# Minibinder variants against a DUF234 domain-containing protein

The target is a DUF234 domain-containing protein from Actinomycetes.

Target sequence: MRPEWTDLERPGSAAQVWKRSQATFCSQVLGPHFEHLARLWTRWHADVSTLGGRRTRVVSGVLPDPANRTSHEIDVVAFSRMDDGREKILAIGEAESGDVIGRAHLDRLERTRALLMARDERATPETRLLLFSVAGFMPHLEEMARAREDVQLVDLERLYGGS

Starting binder sequence: EEEEEEEEEEERRERLEEYEELLESLRVFKRYMEALEEEAEEAEEEAEEEGDEEAKEYIEERSRKFFKIFRELYEIIKRLTEGLKERYLR

Computed backbone of the complex, before any changes:
């Protein structure tokens, strides 16, 4: 028996349901859905040149960072398989459905690539950094990304166009 | 050559099912949110019948803002999912 029987308000109270729903919707429905779309786009729709190679699988992952008492969720990890059977990490990515993506998001992904390179020979300085956004990118970040082949910004228009 | 065509067709079918599952998940959650919106409207009506203008305004303001934002985001994500599905089928 749940201990909160006496805490329940009348059935059908929109206020009770409302208090529980907002964070749940954003964190458990929209975010994971957009992350999944980013992985599907990376797998099936991104150009070979965008990723720096031909991918064979795309997954998500978590990279521990004990030095900073945290871990890094990696929404998109794209692998290729080389002729000798070894794998290479072509790209890692972050998908953001709520906020405008700025320099801090890129910095975090750069640190994730650096940490990954220290622990996994499959990652290299050429491993692409993919940033997927519904809300868009800060103009400063867009300008910088034009000068860096390893940074790929994927907004809604690019998602629909498939490049 | 025939084996490549069979593998491509099987892969296409599996991924179409994945897109369809994503779209179904969105429809189910949309219905859940519509039920929440209906309950908010009922609570607003109850507050009005009781003459509690403060409660009525509180419920109305919070629910209107939330469900407007929800519908906007839902439609964006739904159209993106549908568009990717259509592009994949080509």

All structures and outcomes here are computed, and none has been measured in a laboratory.

## Glu11Asp + Glu39Phe + Ile77Val

Predicted binding is weaker than for the template, the best design so far and at this point the starting binder. In the template, Glu11 forms a salt bridge with target Arg43 and lies against Trp44, Glu39 grazes target Ala14 and Val17, and Ile77 rests on target His33. The variant cannot be placed reliably on the target, so its contacts are unknown and no single mutation can be blamed.

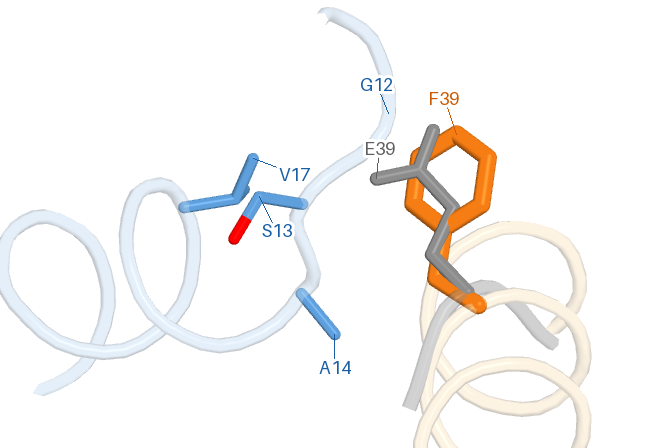
Glu39Phe laid onto the template's pose near target Ala14 and Val17, with the old side chain gray, the new one orange and target residues blue. The close-ups each come from a single predicted structure, whose polar contacts are dashed; a bond that most other predictions lack is treated as absent in the text.

## Glu11Leu

Computed binding stays about the same, and the template stands. Leucine cannot keep the salt bridge from this first-helix position to target Arg43, and it only brushes Arg43 and Trp44. The charge pair therefore seems to contribute little.

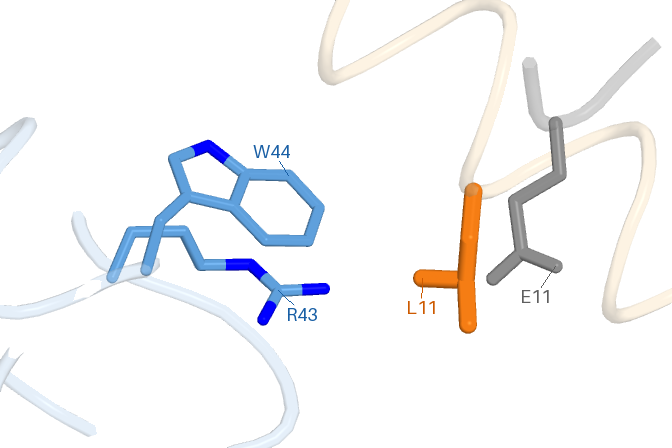
Glu11Leu beside target Arg43 and Trp44, with the old binder laid onto the new pose.

## Arg62Ser

Predicted binding is stronger, and this variant becomes the template. Arg62, on the binder's second helix, only skims target Trp18, whereas serine forms a hydrogen bond with it. Nearby, binder Ser63 gains contact with Trp18 and Ile59 with target Ala14; farther along, Ile69 reaches target Val134. A short polar side chain probably lets this stretch of helix settle closer around the tryptophan.

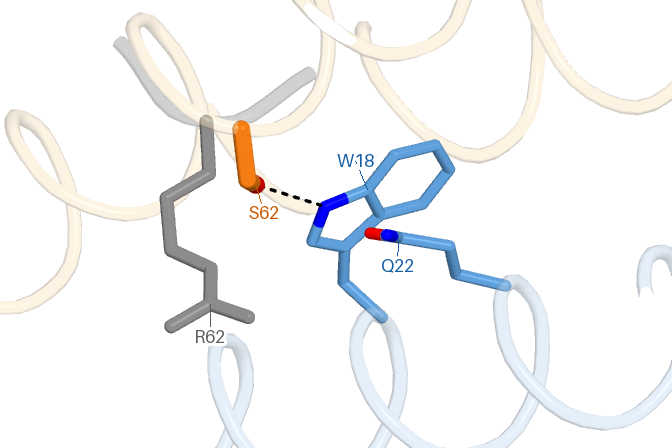
Arg62Ser near target Trp18 and Gln22, with the old binder laid onto the new pose.

## Arg15Tyr + Ala40Ile + Asp52Thr

Computed binding goes down, and the binder adopts a different pose. Position 15 leaves target Trp44, and its new tyrosine lies against His33, His36, Leu37 and Leu40 instead. Ala40 rests on target Trp18 in the template and the loop residue Asp52 grazes target Gly12, but neither replacement keeps a lasting contact. Isoleucine may be too bulky beside Trp18, although the three effects cannot be separated.

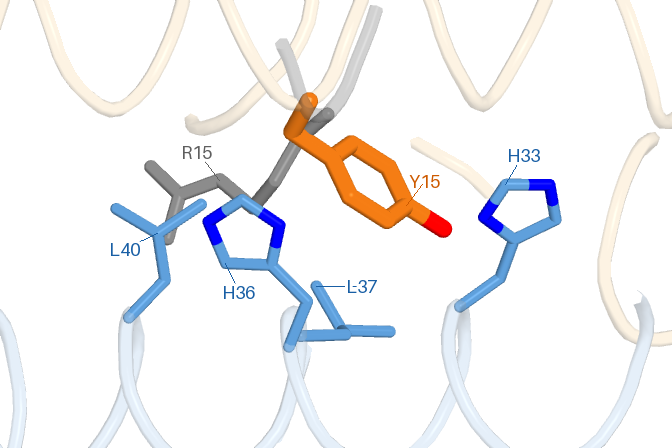
Arg15Tyr among target His33, His36, Leu37 and Leu40, with the old binder laid onto the new pose.

## Met33Tyr

Predicted binding is essentially unchanged, so the mutation is not kept. Like the methionine, the tyrosine makes only glancing contact with target Phe25, and its ring finds no extra purchase. Elsewhere, binder Tyr88 gains contact with target Trp44 while binder Tyr19 loses target Leu40.

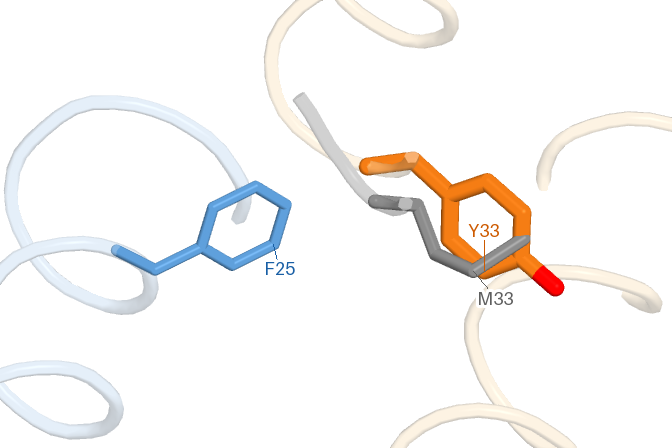
Met33Tyr next to target Phe25.

## Tyr32Ser

Computed binding goes up, and Ser32 joins Ser62 in the template. Both tyrosine and serine at this first-helix position touch target Phe25 and Val29, but with serine the neighboring Met33 also settles against Phe25. Removing the ring may let the helix sit more snugly. The gain comes despite lost contacts on the second helix: Ile69 with target Val134, Leu73 with target Phe34, and a hydrogen bond from Arg79 to target Tyr160.

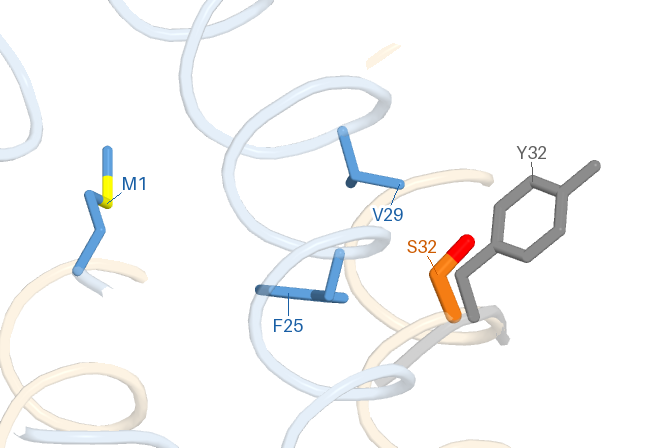
Tyr32Ser with target Met1, Phe25 and Val29.

## Glu39Leu + Phe66Gln + Arg79Lys

Predicted binding is much stronger, and all three mutations enter the template. Leu39 trades the glutamate's hydrogen bond to target Ser21 for close contact with Trp18 and Ser21, plausibly a better match for the aromatic surface. Gln66 gives up the phenylalanine's contacts with target Phe25 and Cys26 and only brushes Gln22. Lys79 lies against target Tyr160 as the arginine does, and adds a hydrogen bond to its backbone.

The rest of the interface adjusts too. The backbone of binder Ser25 gains a hydrogen bond to target His33, Glu72 meets target Leu156, and Leu73 regains target Phe34. Binder Arg15 and Glu18 let go of target Trp44, and Leu22 of target His36. The improvement belongs to the set as a whole.

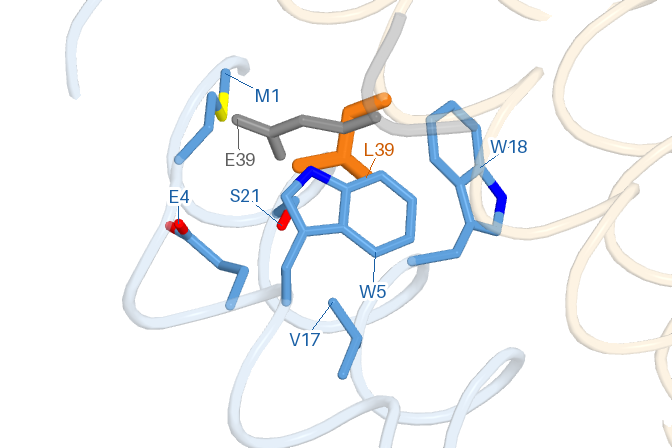
Glu39Leu with target Trp5, Val17, Trp18 and Ser21.

## Met33Gln

Computed binding holds roughly level, and Met33 stays. Glutamine leans on target Phe25 just as methionine does. Binder Gln66 also reaches Phe25, while Ser32 loses it, Leu36 loses target Gln22 and Leu39 loses target Trp18. With tyrosine tolerated as well, position 33 appears undemanding about size and polarity.

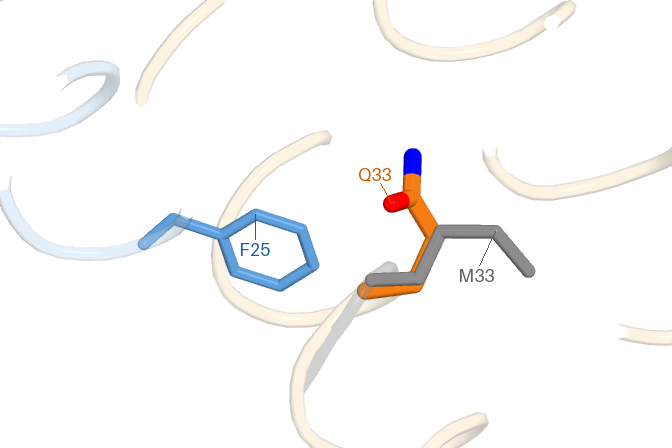
Met33Gln next to target Phe25.

## Glu18Asp

Predicted binding weakens, even though the shorter aspartate forms a hydrogen bond with target Trp44 where the glutamate has no persistent contact. Binder Glu11 and Glu14 also gain salt bridges to target Arg43. However, Leu84 on the second helix loses target Leu40 and His45. The new polar contacts may be worth less than the leucine packing that disappears.

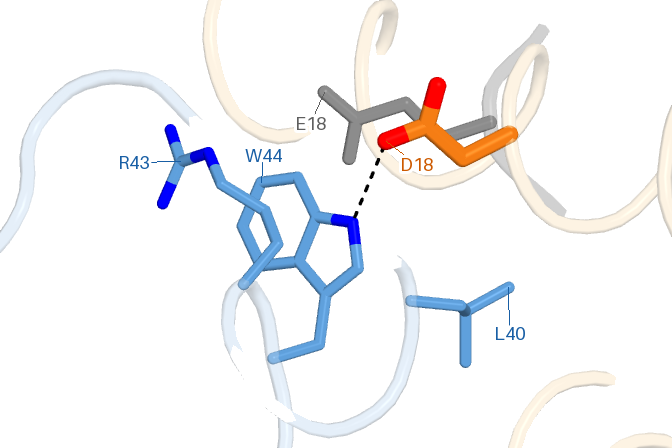
Glu18Asp near target Leu40, Arg43 and Trp44, with the old binder laid onto the new pose.

## Glu61Asp

Computed binding drops sharply. Neither acid at this second-helix position stays in touch with the target, so direct contacts do not explain the result. Aspartate favors helices less than glutamate and might unsettle the stretch that carries Ser62. The binder's Ser25 backbone bond to target His33 and its Lys79 bond to target Tyr160 both vanish, and new contacts from Arg15, Leu22 and Ile77 do not compensate.

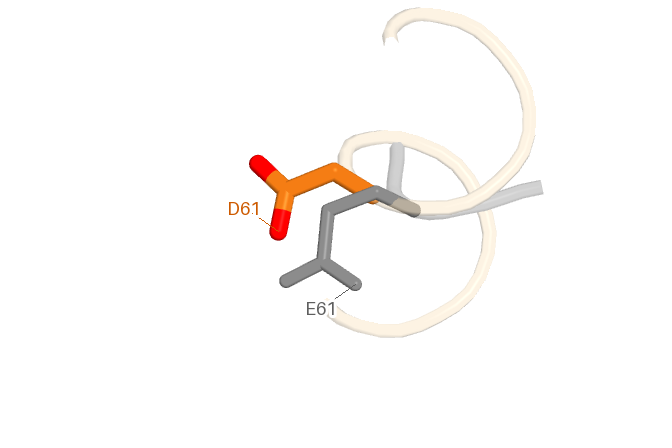
Glu61Asp, with no target residue close enough to be drawn.

## Leu36Tyr + Ile69Val + Leu84His

Predicted binding is far weaker. Leu36 fits among target Trp18, Ser21, Gln22 and Phe25; tyrosine keeps both aromatic partners and hydrogen-bonds to Gln22, but loses Ser21. Position 69 only grazes target Val134 either way. Leu84 touches target Leu40, Trp44 and His45, whereas histidine retains only Trp44. Binder Phe29 and Ser32 also come away from target Val29. Replacing two well-seated leucines with more polar rings is a plausible cause, though neither change is tested alone.

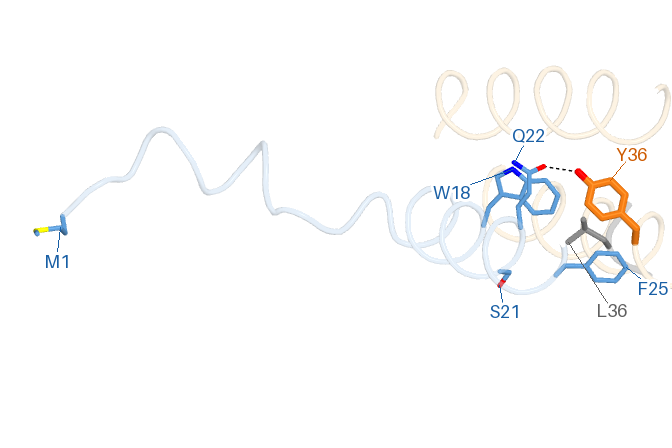
Leu36Tyr among target Trp18, Ser21, Gln22 and Phe25.

## Ser32Asn

Computed binding goes down. Asparagine keeps the serine's partners, target Phe25 and Val29, but the binder loses the Ser25 backbone bond to target His33, along with the contacts of Leu80 with target Leu37 and Leu84 with target His45. Since serine does better than both tyrosine and asparagine, this spot probably suits a very small side chain.

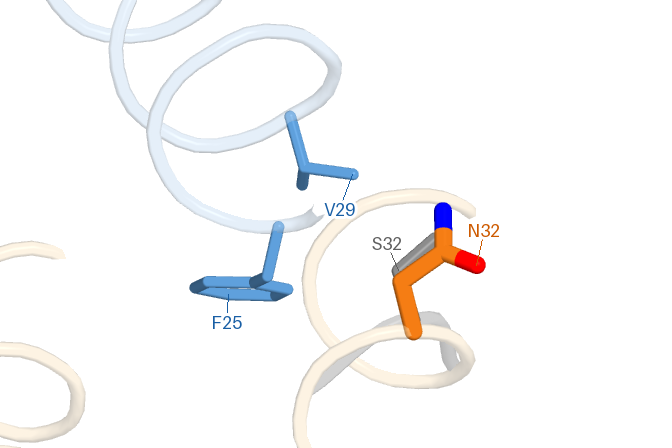
Ser32Asn against target Phe25 and Val29.

## Ser25Ile

Predicted binding falls steeply. Binder Ser25 hydrogen-bonds to target His33 through both backbone and side chain. Isoleucine replaces those bonds with nonpolar contact against His33 and His36, while binder Leu80 loses target Leu37 and Leu84 loses target Leu40 and His45. The branched side chain has no hydroxyl to offer the histidine and may also prop the binder away from the surface.

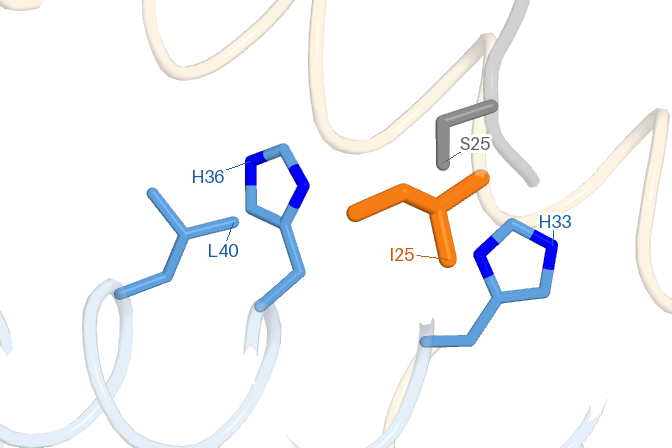
Ser25Ile near target His33, His36 and Leu40.

## Ala35Gly

Computed binding goes down by a wide margin, although neither residue holds a contact with the target. Glycine tends to destabilize helices, and here it may loosen the turn between binder Ser32 and Leu36. The Ser25 backbone bond to target His33 disappears, Leu80 loses target Trp41 and Leu84 loses target Leu40. Binder Glu11 and Glu14 gain contact with target Trp44, which does not offset the losses.

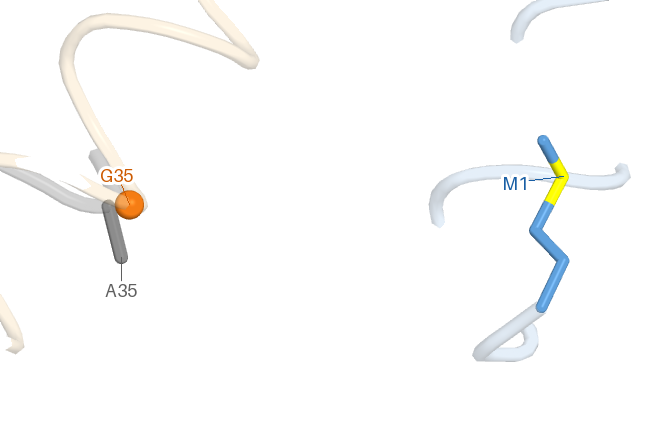
Ala35Gly, with target Met1 nearby.

## Leu39Arg

Predicted binding is weaker with arginine. Leucine covers target Trp18 and Ser21, whereas arginine loses Trp18 and only skims Ser21. Binder Leu36 also loses target Gln22, and contacts shift around Leu80 and Leu84. This single change supports a role for Leu39 in the earlier triple gain and suggests that an aliphatic side chain suits the site better than a charged one.

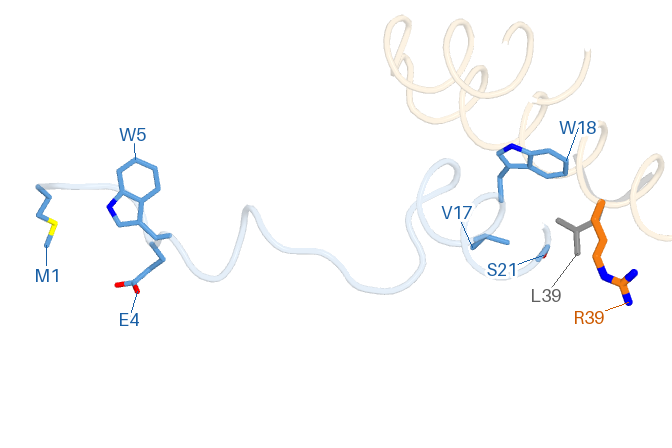
Leu39Arg with target Trp5, Val17, Trp18 and Ser21.

## Ser62Glu

A large fall in computed binding follows. Glutamate loses the serine's hydrogen bond and makes only marginal contact with target Trp18, much like the original arginine. Binder Leu39 loses Trp18 too, while Leu80 and Leu84 lose target Trp41 and Leu40, respectively. Long side chains of either charge do worse than serine, which points to size and hydrogen-bond geometry as the likely requirements.

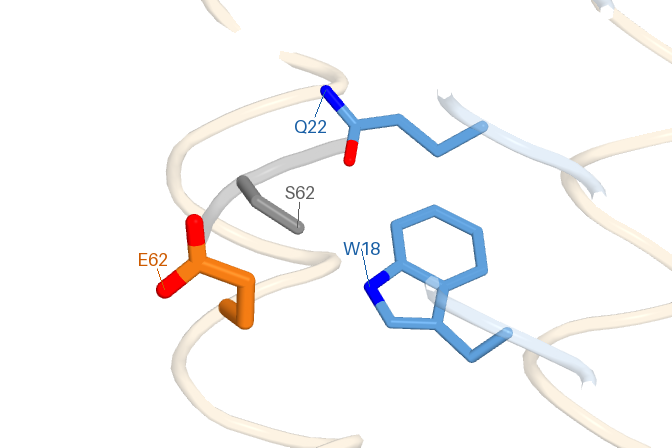
Ser62Glu near target Trp18 and Gln22.

## Glu42Ser + Ile59Leu + Ser62Val

Predicted binding is much weaker. Glu42 lies against target Trp5 and hydrogen-bonds to it, but serine keeps neither interaction. Ile59 touches target Ala14, Ala15 and Trp18, while leucine holds only Trp18. Val62 contacts Trp18 but has no hydroxyl to bond with it. The binder's Ser25 backbone bond to target His33 is also lost. Each mutation removes an interaction, so their shares of the decline are unknown.

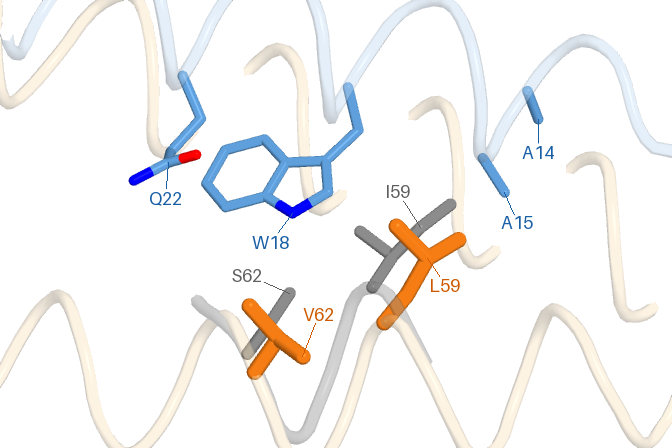
Ile59Leu and Ser62Val with target Ala14, Ala15, Trp18 and Gln22.

## The resulting design

The best design carries Tyr32Ser + Glu39Leu + Arg62Ser + Phe66Gln + Arg79Lys. Its predicted binding is far stronger than that of the starting binder, and its interface is modelled with confidence.

Final sequence: EEEEEEEEEEERRERLEEYEELLESLRVFKRSMEALEELAEEAEEEAEEEGDEEAKEYIEESSRKQFKIFRELYEIIKKLTEGLKERYLR

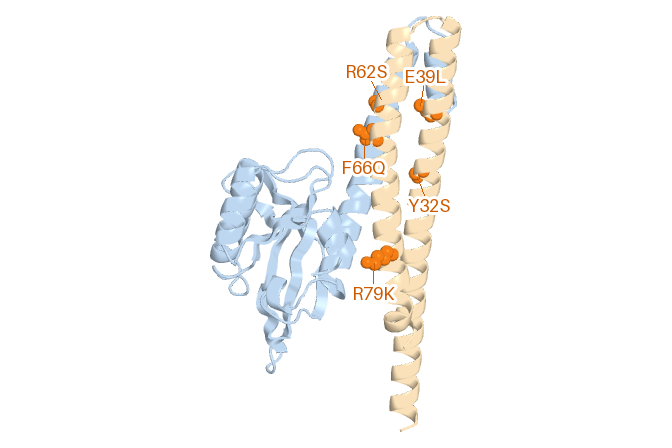
The whole final complex, with the target pale blue, the binder pale orange and the side chains that differ from the start as orange spheres.

## What this target wants from a binder

The predictions favor a largely hydrophobic interface along both binder helices, with small residues where the fit appears tight. Target Trp18 is a focal point, surrounded by binder Leu36, Leu39, Ala40, Tyr58, Ile59, Ser62, Ser63 and Phe67. Single mutations support leucine at 39 and a small hydrogen-bonding residue at 62, and argue against long charged side chains at either.

In the middle, binder Phe29, Phe70 and Leu73 cover the nonpolar patch formed by target Phe25, Val29, Leu30 and Phe34. Serine is favored at binder position 32, against Phe25 and Val29, and at 25, where it bonds to target His33. Larger replacements lower computed binding at both, while binder position 33 is permissive.

At the far end, binder Ile76, Ile77, Leu80 and Leu84 supply aliphatic side chains to the surface that includes target Leu37, Leu40, Trp41, Trp44 and His45, and Lys79 bonds to the backbone of target Tyr160. This packing is not tested by single mutations, but many variants with weaker predicted binding lose part of it.

The predictions give no reason to pursue salt bridges to target Arg43 at the expense of these contacts. They also discourage helix-weakening residues away from the interface, such as glycine at binder position 35 or aspartate at 61, both of which sharply lower computed binding.